# Substitutions in a minibinder for a PilZ domain-containing protein

The target is a PilZ domain-containing protein from Rhodocyclales.

Target sequence: MEHRLYRRRSIAISFRVYDDETGQFIGRIGDISKGGLLVYGPSRLPVDRLYRLRIDLPDDHGNPRSVKLIAKSMWSGRDTNPELFSTGFRLFELEKPDNSAALQALLSRFTVAFDEDDDH

Starting binder sequence: MYDGMLNALEDLMEENKAKFTPEQEARFEELRAELLAAIKKDPDDFSRIQKINRKVRREISKVVLSQ

The two are predicted to dock like this:
Amino acid sequence: MEHRLYRRRSIAISFRVYDDETGQFIGRIGDISKGGLLVYGPSRLPVDRLYRLRIDLPDDHGNPRSVKLIAKSMWSGRDTNPELFSTGFRLFELEKPDNSAALQALLSRFTVAFDEDDDH
Amino acid sequence: MYDGMLNALEDLMEENKAKFTPEQEARFEELRAELLAAIKKDPDDFSRIQKINRKVRREISKVVLSQ
């Protein structure tokens, strides 16, 4: 692929992810799709575990905002950077309007963050 | 970007290696190669790569759970 469309900026523009039930910091979003979420964090997570995730999406003025999603950890492994682990989540209950809206809000903000990069 | 995914898959295979026949082990290596090829073809297509990884992990789990 030529020119500056690849994802080299994604880790630097990422949103914090927490376990909403315990408050545990899980990590930062590395990538997202309509049904999945890649998160980089300080710990390997158990696999096949259902989470209620809270994802911080500060608005344009830095005011706190967050969305919540239901997700299951599908894999978790050590990154080449030895301080990092990555975890892949599958998203669930997306047929519910609140969850679909949360995903769309996240997708919109994640796409805007990439588009703000002048590196074309 | 996919080191964690690939390392997790390798761990799953190593943890369960004793449960595999040689034919199953060869098949799982072929599936792993399919994942690697997908990453090489388009590393930016996270949705497709994650879908292939799920397929590979599901196939391994079928054998593990059939024990």

All structures and effects on binding described here are predicted by computation, and none has been measured.

## The binder's first and third helices

The first variant combines D3E and N7S in the binder's first helix with F46G in its third, and is predicted to diminish binding greatly. In the starting design, binder D3 hydrogen-bonds to target T80, and binder N7 to the backbone of target R78. Binder F46 lies across a patch of strands formed by target D31, I32, S33, G36, L37 and L38. The variant cannot be placed reliably on the target. Losing the ring is a plausible cause, but the three effects cannot be separated here. The starting design remains the parent, the best design so far, from which the next variant is made.

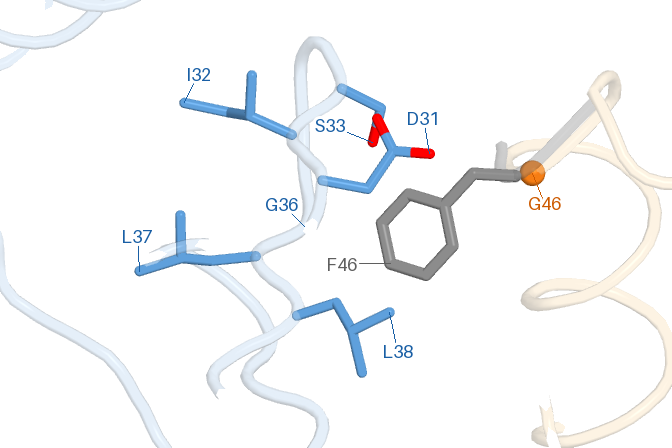
F46G laid onto the parent's pose near target D31, I32, S33, G36, L37 and L38, with the old side chain gray, the new one orange and target residues blue. In every panel, a dashed line is a polar contact in that particular model; a bond that most other predictions lack is treated as absent in the text.

M1V, in the loop at the binder's N terminus, is predicted to leave binding about the same. Valine gives up the methionine's contact with target L38 but retains the backbone hydrogen bond to target Y40. Elsewhere, binder R57 loses its hydrogen bond to the backbone of target M74. Neither loss appears costly in this setting, but with no gain the parent is kept.

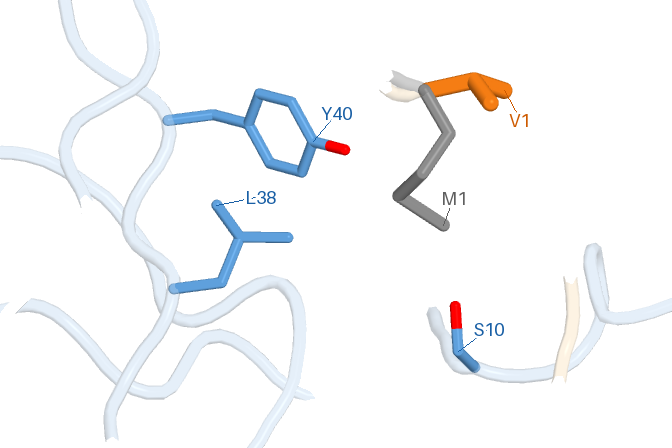
M1V with target S10, L38 and Y40.

## Around target R44 and R90

Lengthening an acidic side chain in the first helix, D11E, is predicted to boost binding. Aspartate and glutamate both form a salt bridge with target R44. The extra methylene group may let the charges meet with less strain, although the contacts themselves show no difference. This variant becomes the parent.

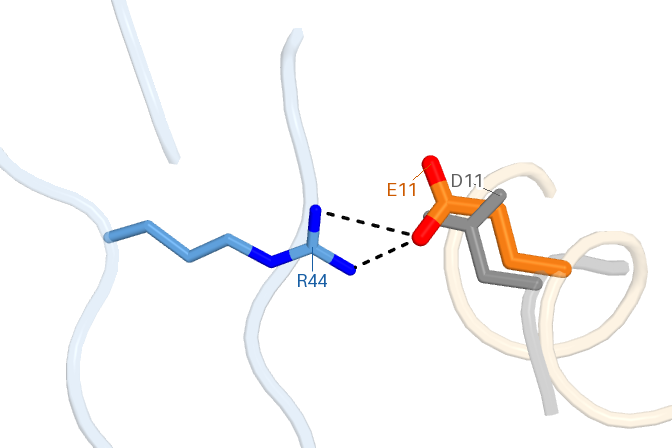
D11E with target R44.

The next variant pairs the reversal E11D with S47G and R54I in the third helix, and a large boost in binding is predicted. Binder R54 sits near target R90, positive charge beside positive charge, whereas isoleucine rests against target M74. Binder Q50 also gains a hydrogen bond to target W75. The restored binder D11 only grazes target R44, and binder position 47 has marginal contact with target S33 before and after.

Exchanging repulsion for hydrophobic packing is an attractive explanation, but no variant tests R54I alone, so the gain belongs to the combination. All three substitutions pass into the new parent.

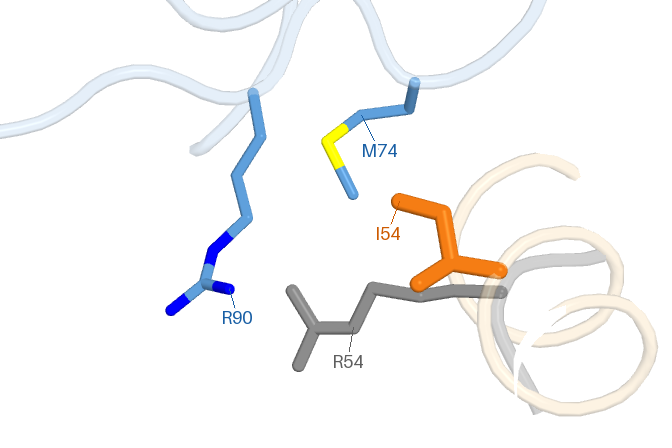
R54I with target M74 and R90.

## Target W75 and the patch around L38

M5I, in the first helix, is predicted to diminish binding sharply. Both side chains lie against target W75, so the contacts do not account for the drop. One possibility is that flexible, unbranched methionine adapts to the indole ring in a way that β-branched isoleucine cannot. The parent keeps its methionine.

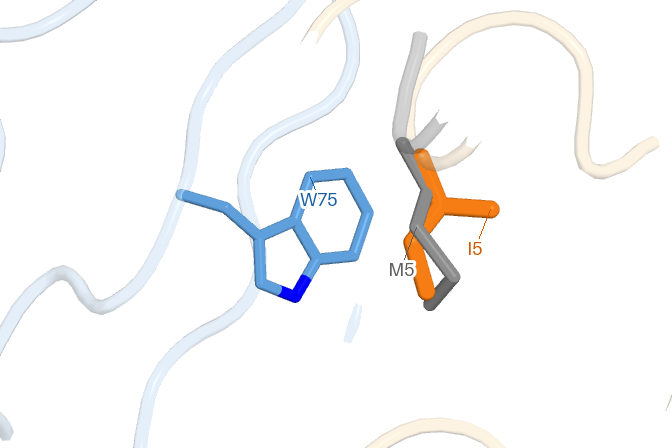
M5I with target W75.

Together, F28Y, F46W and N53F are predicted to diminish binding greatly. In the parent, binder F28 in the second helix has no lasting contact with the target, binder F46 covers target D31, G36, L37 and L38, and binder N53 just reaches target W75. No dependable complex emerges for the variant. Each substitution adds bulk, which could crowd the interface or the binder's own fold, and none is carried forward.

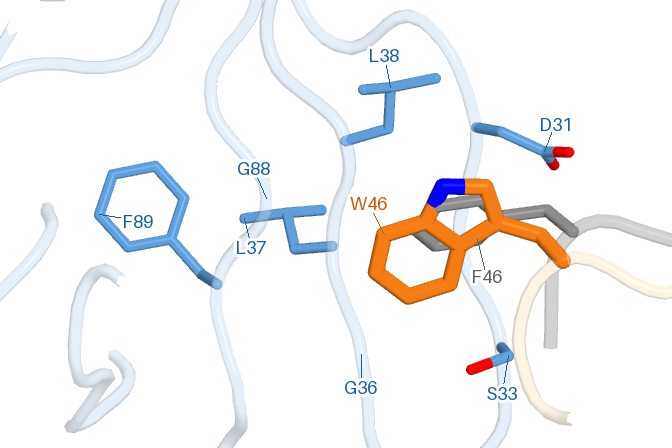
F46W with target D31, S33, G36, L37, L38, G88 and F89.

The single substitution N53V, in the third helix, is predicted to boost binding. Valine, like asparagine, only brushes target W75, so no new contact explains the gain. A small nonpolar group may suit the surroundings of the indole better than an amide, which pays a price for shedding water unless it finds hydrogen-bonding partners. The variant takes over as parent.

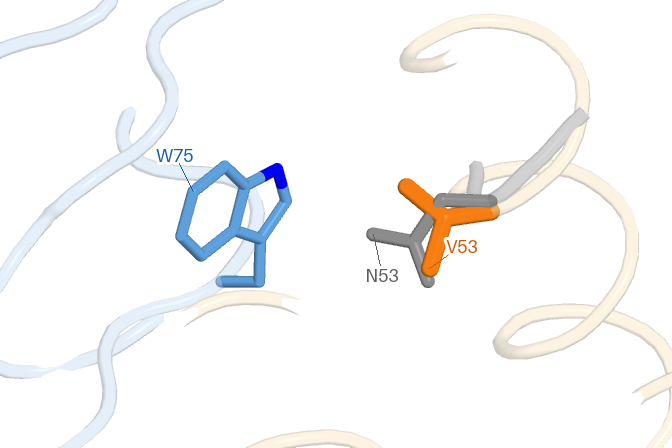
N53V with target W75.

## The target segment from W75 to T80

For D3T, A8T and R57Y in combination, binding is predicted to diminish steeply. In the parent's first helix, binder D3 hydrogen-bonds to target T80, while binder A8 lightly contacts target W75, S76 and G77. In the third helix, binder R57 lies against target W75 and hydrogen-bonds to the backbone of target M74. The variant's position on the target is uncertain. Lost polar contacts and added bulk are both possible causes, and the parent is unchanged.

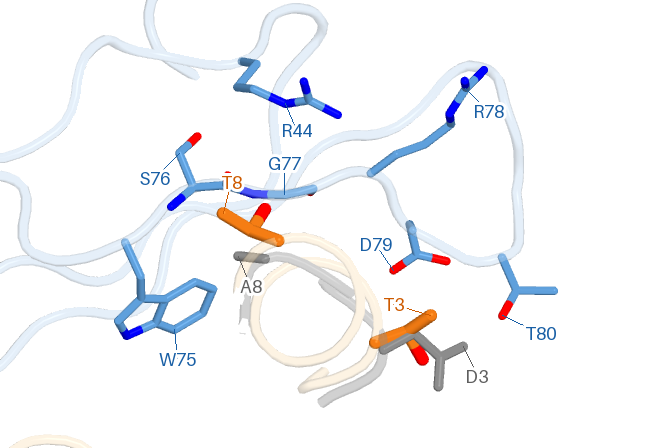
A8T and D3T laid onto the parent's pose, with target R44 and W75 through T80.

D3E on its own is predicted to diminish binding greatly. Binder D3 rests against target D79 despite their shared negative charge, and hydrogen-bonds to target T80 in the same loop. With glutamate, no reliable binding mode is found. Since the charge is conserved, reach is the likely issue: a longer side chain may miss the threonine or press its carboxylate nearer the target's. Aspartate stays.

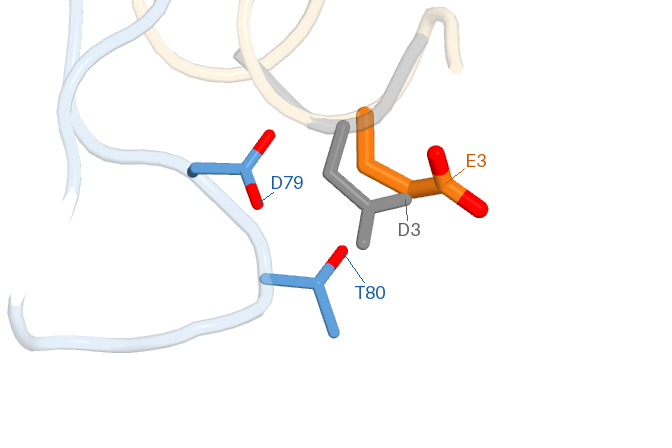
D3E with target D79 and T80.

At the neighboring position in the first helix, G4S is predicted to diminish binding severely. Binder G4 makes only faint contact with target W75, G77, R78, D79 and S86, yet the serine variant has no well-defined placement. Glycine probably matters here for the room it leaves, allowing the helix to approach the target closely. The parent retains it.

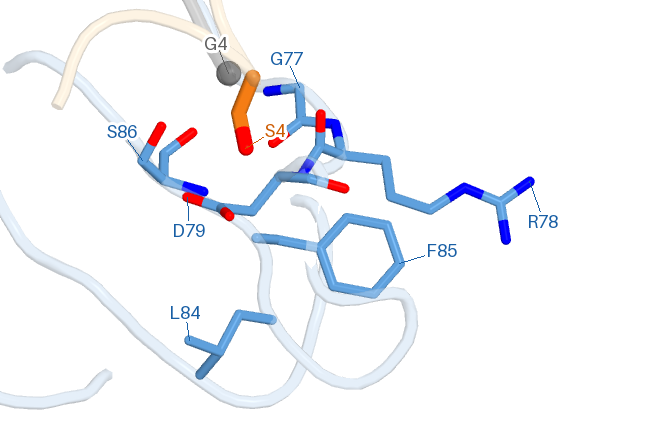
G4S laid onto the parent's pose, with target G77, R78, D79, L84, F85 and S86.

N7Q, about a helical turn farther along, is predicted to diminish binding by a wide margin. The amide of binder N7 hydrogen-bonds to the backbone of target R78. Glutamine offers the same group on a longer arm, but gives no trustworthy complex. A backbone partner in a strand has little freedom to move, so the added length may spoil the bond's geometry. The substitution is not kept.

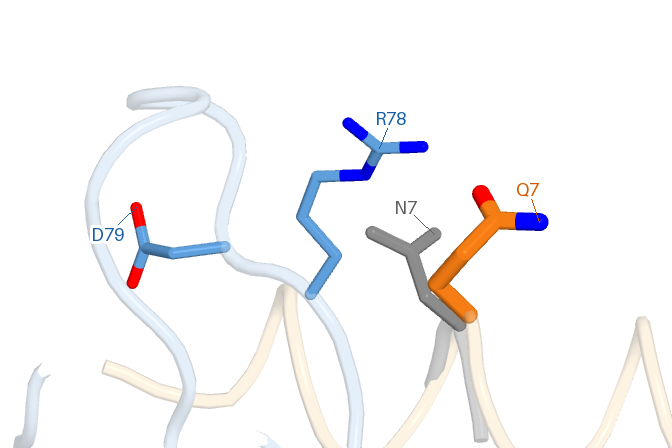
N7Q laid onto the parent's pose, with target R78 and D79.

## The strands facing binder F46 and Q50

A variant carrying E10N, F46G and R58K is predicted to diminish binding greatly. Binder E10, in the first helix, has no persistent target partner, and binder R58, in the third, lies near the like-charged target R90. Binder F46 supplies the packing against target D31, G36, L37 and L38. The variant's contacts cannot be assigned with confidence. Removing the ring is the most drastic of the changes, though the others may contribute. The parent stands.

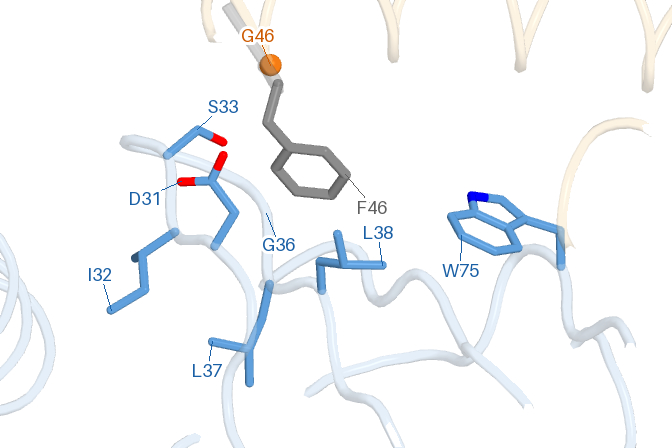
F46G laid onto the parent's pose, with target D31, I32, S33, G36, L37, L38 and W75.

With D44N, F46Y and Q50K, predicted binding is far diminished. Binder D44, in a loop before the third helix, scarcely meets target D31. Binder Q50 is more involved, lying against target G88 and hydrogen-bonding to target W75 and the backbone of target F89. The variant yields no convincing arrangement. Lysine cannot both donate and accept hydrogen bonds as an amide does, and tyrosine adds a hydroxyl to the ring that rests on target L38. Either could be responsible, and the parent is retained.

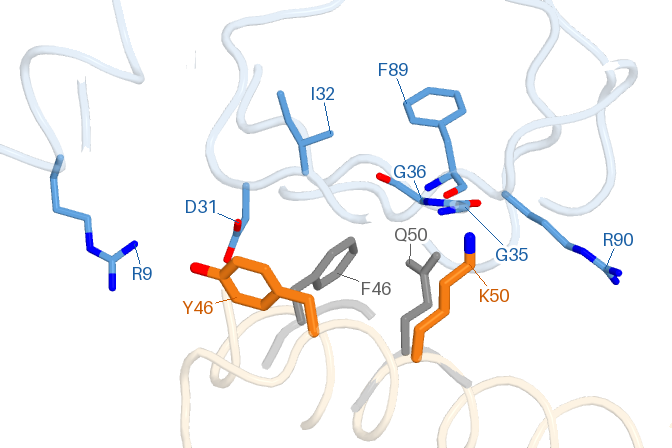
F46Y and Q50K laid onto the parent's pose, with target R9, D31, I32, G35, G36, F89 and R90.

Taken alone, F46G is predicted to diminish binding drastically. Glycine has nothing to replace the ring's packing against target D31, G36, L37 and L38, and the binder no longer has a clear place on the target. This substitution is therefore enough for a large loss, without its earlier companions. The missing buried surface is the likely reason, perhaps compounded by glycine's tendency to loosen a helix. Phenylalanine stays.

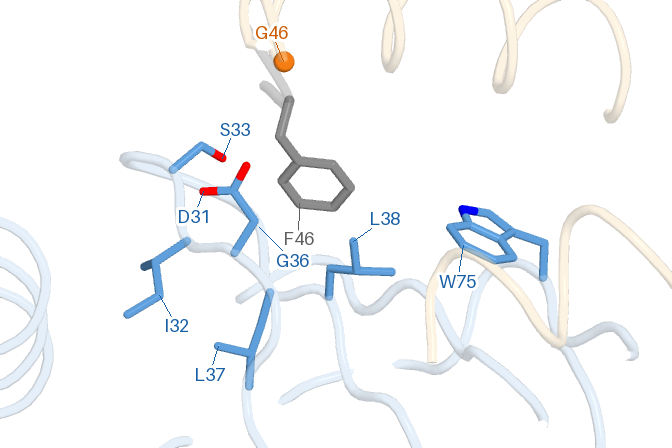
F46G alone, laid onto the parent's pose, with target D31, I32, S33, G36, L37, L38 and W75.

## The strand bearing target M74 and W75

M5A is predicted to diminish binding strongly. Binder M5 reaches from the first helix to target W75, whereas the alanine variant cannot be positioned reliably. A methyl group is probably too short to do the same work. Since isoleucine also fares poorly while still touching the ring, the position seems to need methionine's length and shape as well as its hydrophobicity. The parent is unchanged.

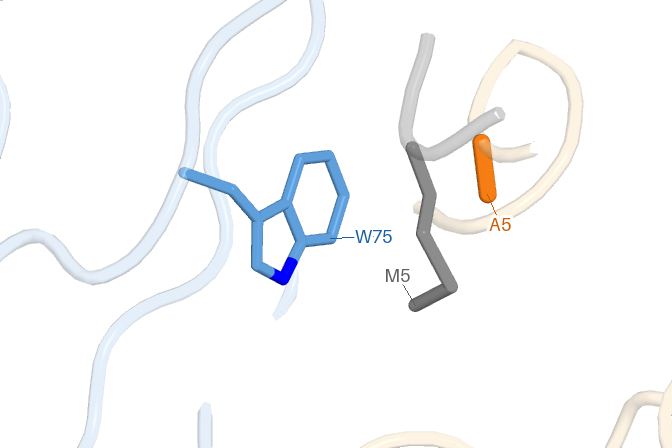
M5A laid onto the parent's pose, with target W75.

Combining G4Y, M5R and R57K is predicted to diminish binding greatly. All three binder positions adjoin target W75 in the parent, and the variant has no credible bound arrangement. Tyrosine puts a ring where there is no side chain, arginine brings charge to a hydrophobic contact, and lysine shortens the reach toward the backbone of target M74. Their shares in the loss are unknown, and none is adopted.

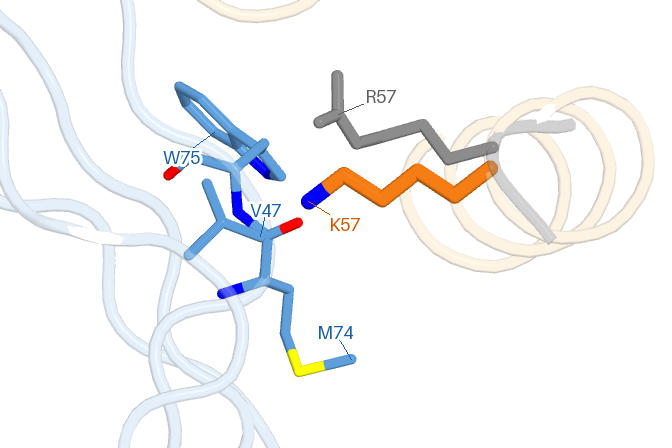
R57K laid onto the parent's pose, with target V47, M74 and W75.

In the third helix, R57M is predicted to diminish binding sharply. Methionine preserves the packing against target W75, but its side chain cannot donate arginine's hydrogen bond to the backbone of target M74. That bond may be only part of the explanation, because it also disappears in the M1V variant at no evident cost. The flat, charged guanidinium group may itself interact favorably with the indole. Arginine is kept.

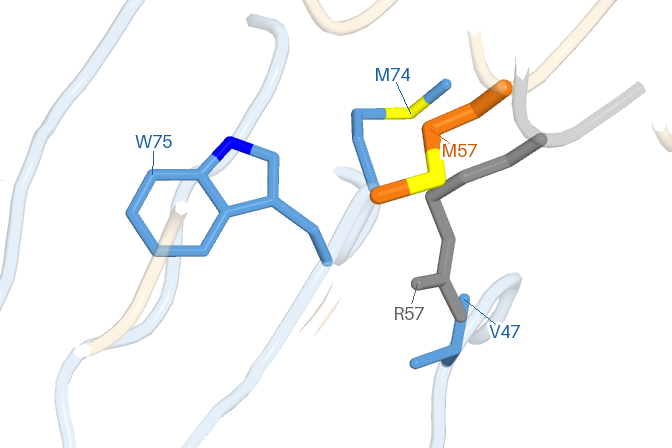
R57M with target V47, M74 and W75.

G4P, in the first helix, is predicted to diminish binding greatly. The parent's glycine skims target W75, G77, R78, D79 and S86, while the proline variant gives no dependable complex. Proline adds bulk and restricts the backbone. Because serine is also poorly tolerated here, lack of space is the simplest shared explanation. The parent remains in place.

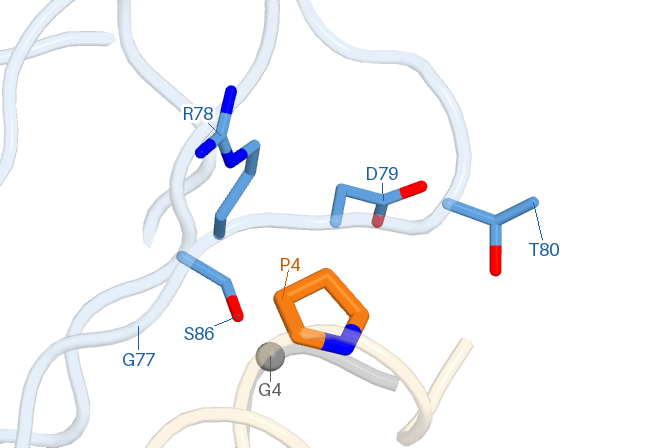
G4P laid onto the parent's pose, with target G77, R78, D79, T80 and S86.

## The interface as a whole

The best design of the series is the parent established by N53V. It differs from the start by S47G, N53V and R54I, which together are predicted to boost binding greatly. Its interface is modelled with confidence, and binder position 11 is again an aspartate in a salt bridge with target R44.

Final binder sequence: MYDGMLNALEDLMEENKAKFTPEQEARFEELRAELLAAIKKDPDDFGRIQKIVIKVRREISKVVLSQ

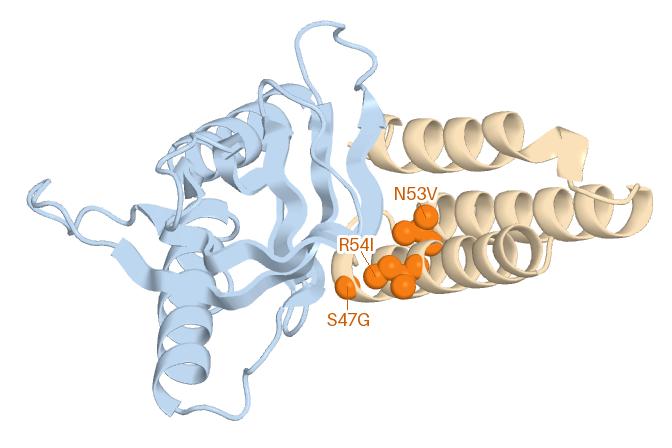
The whole final complex, with the target pale blue, the binder pale orange and the side chains that differ from the start as orange spheres.

The predictions favor a binder that surrounds target W75 and covers the patch around target L38. Binder M5 and R57 lie against the tryptophan, binder Q50 hydrogen-bonds to it, and binder F46 lays an aromatic ring over the patch. Single substitutions support the methionine, arginine and phenylalanine, whereas the case for the glutamine rests on its contacts and a combined variant. Along target G77 to T80, the preference is for short polar side chains and clearance, supplied by binder D3, N7 and G4.

The predictions also favor valine over asparagine at binder position 53 and, as part of a combination, isoleucine at binder position 54 in place of an arginine near target R90. Either acid at binder position 11 can pair with target R44, with glutamate ahead in the only direct comparison. The changes to avoid in the binder are longer side chains at positions 3 and 7, added bulk at 4, branching or truncation at 5, removal of the ring at 46, and a purely hydrophobic replacement for the arginine at 57.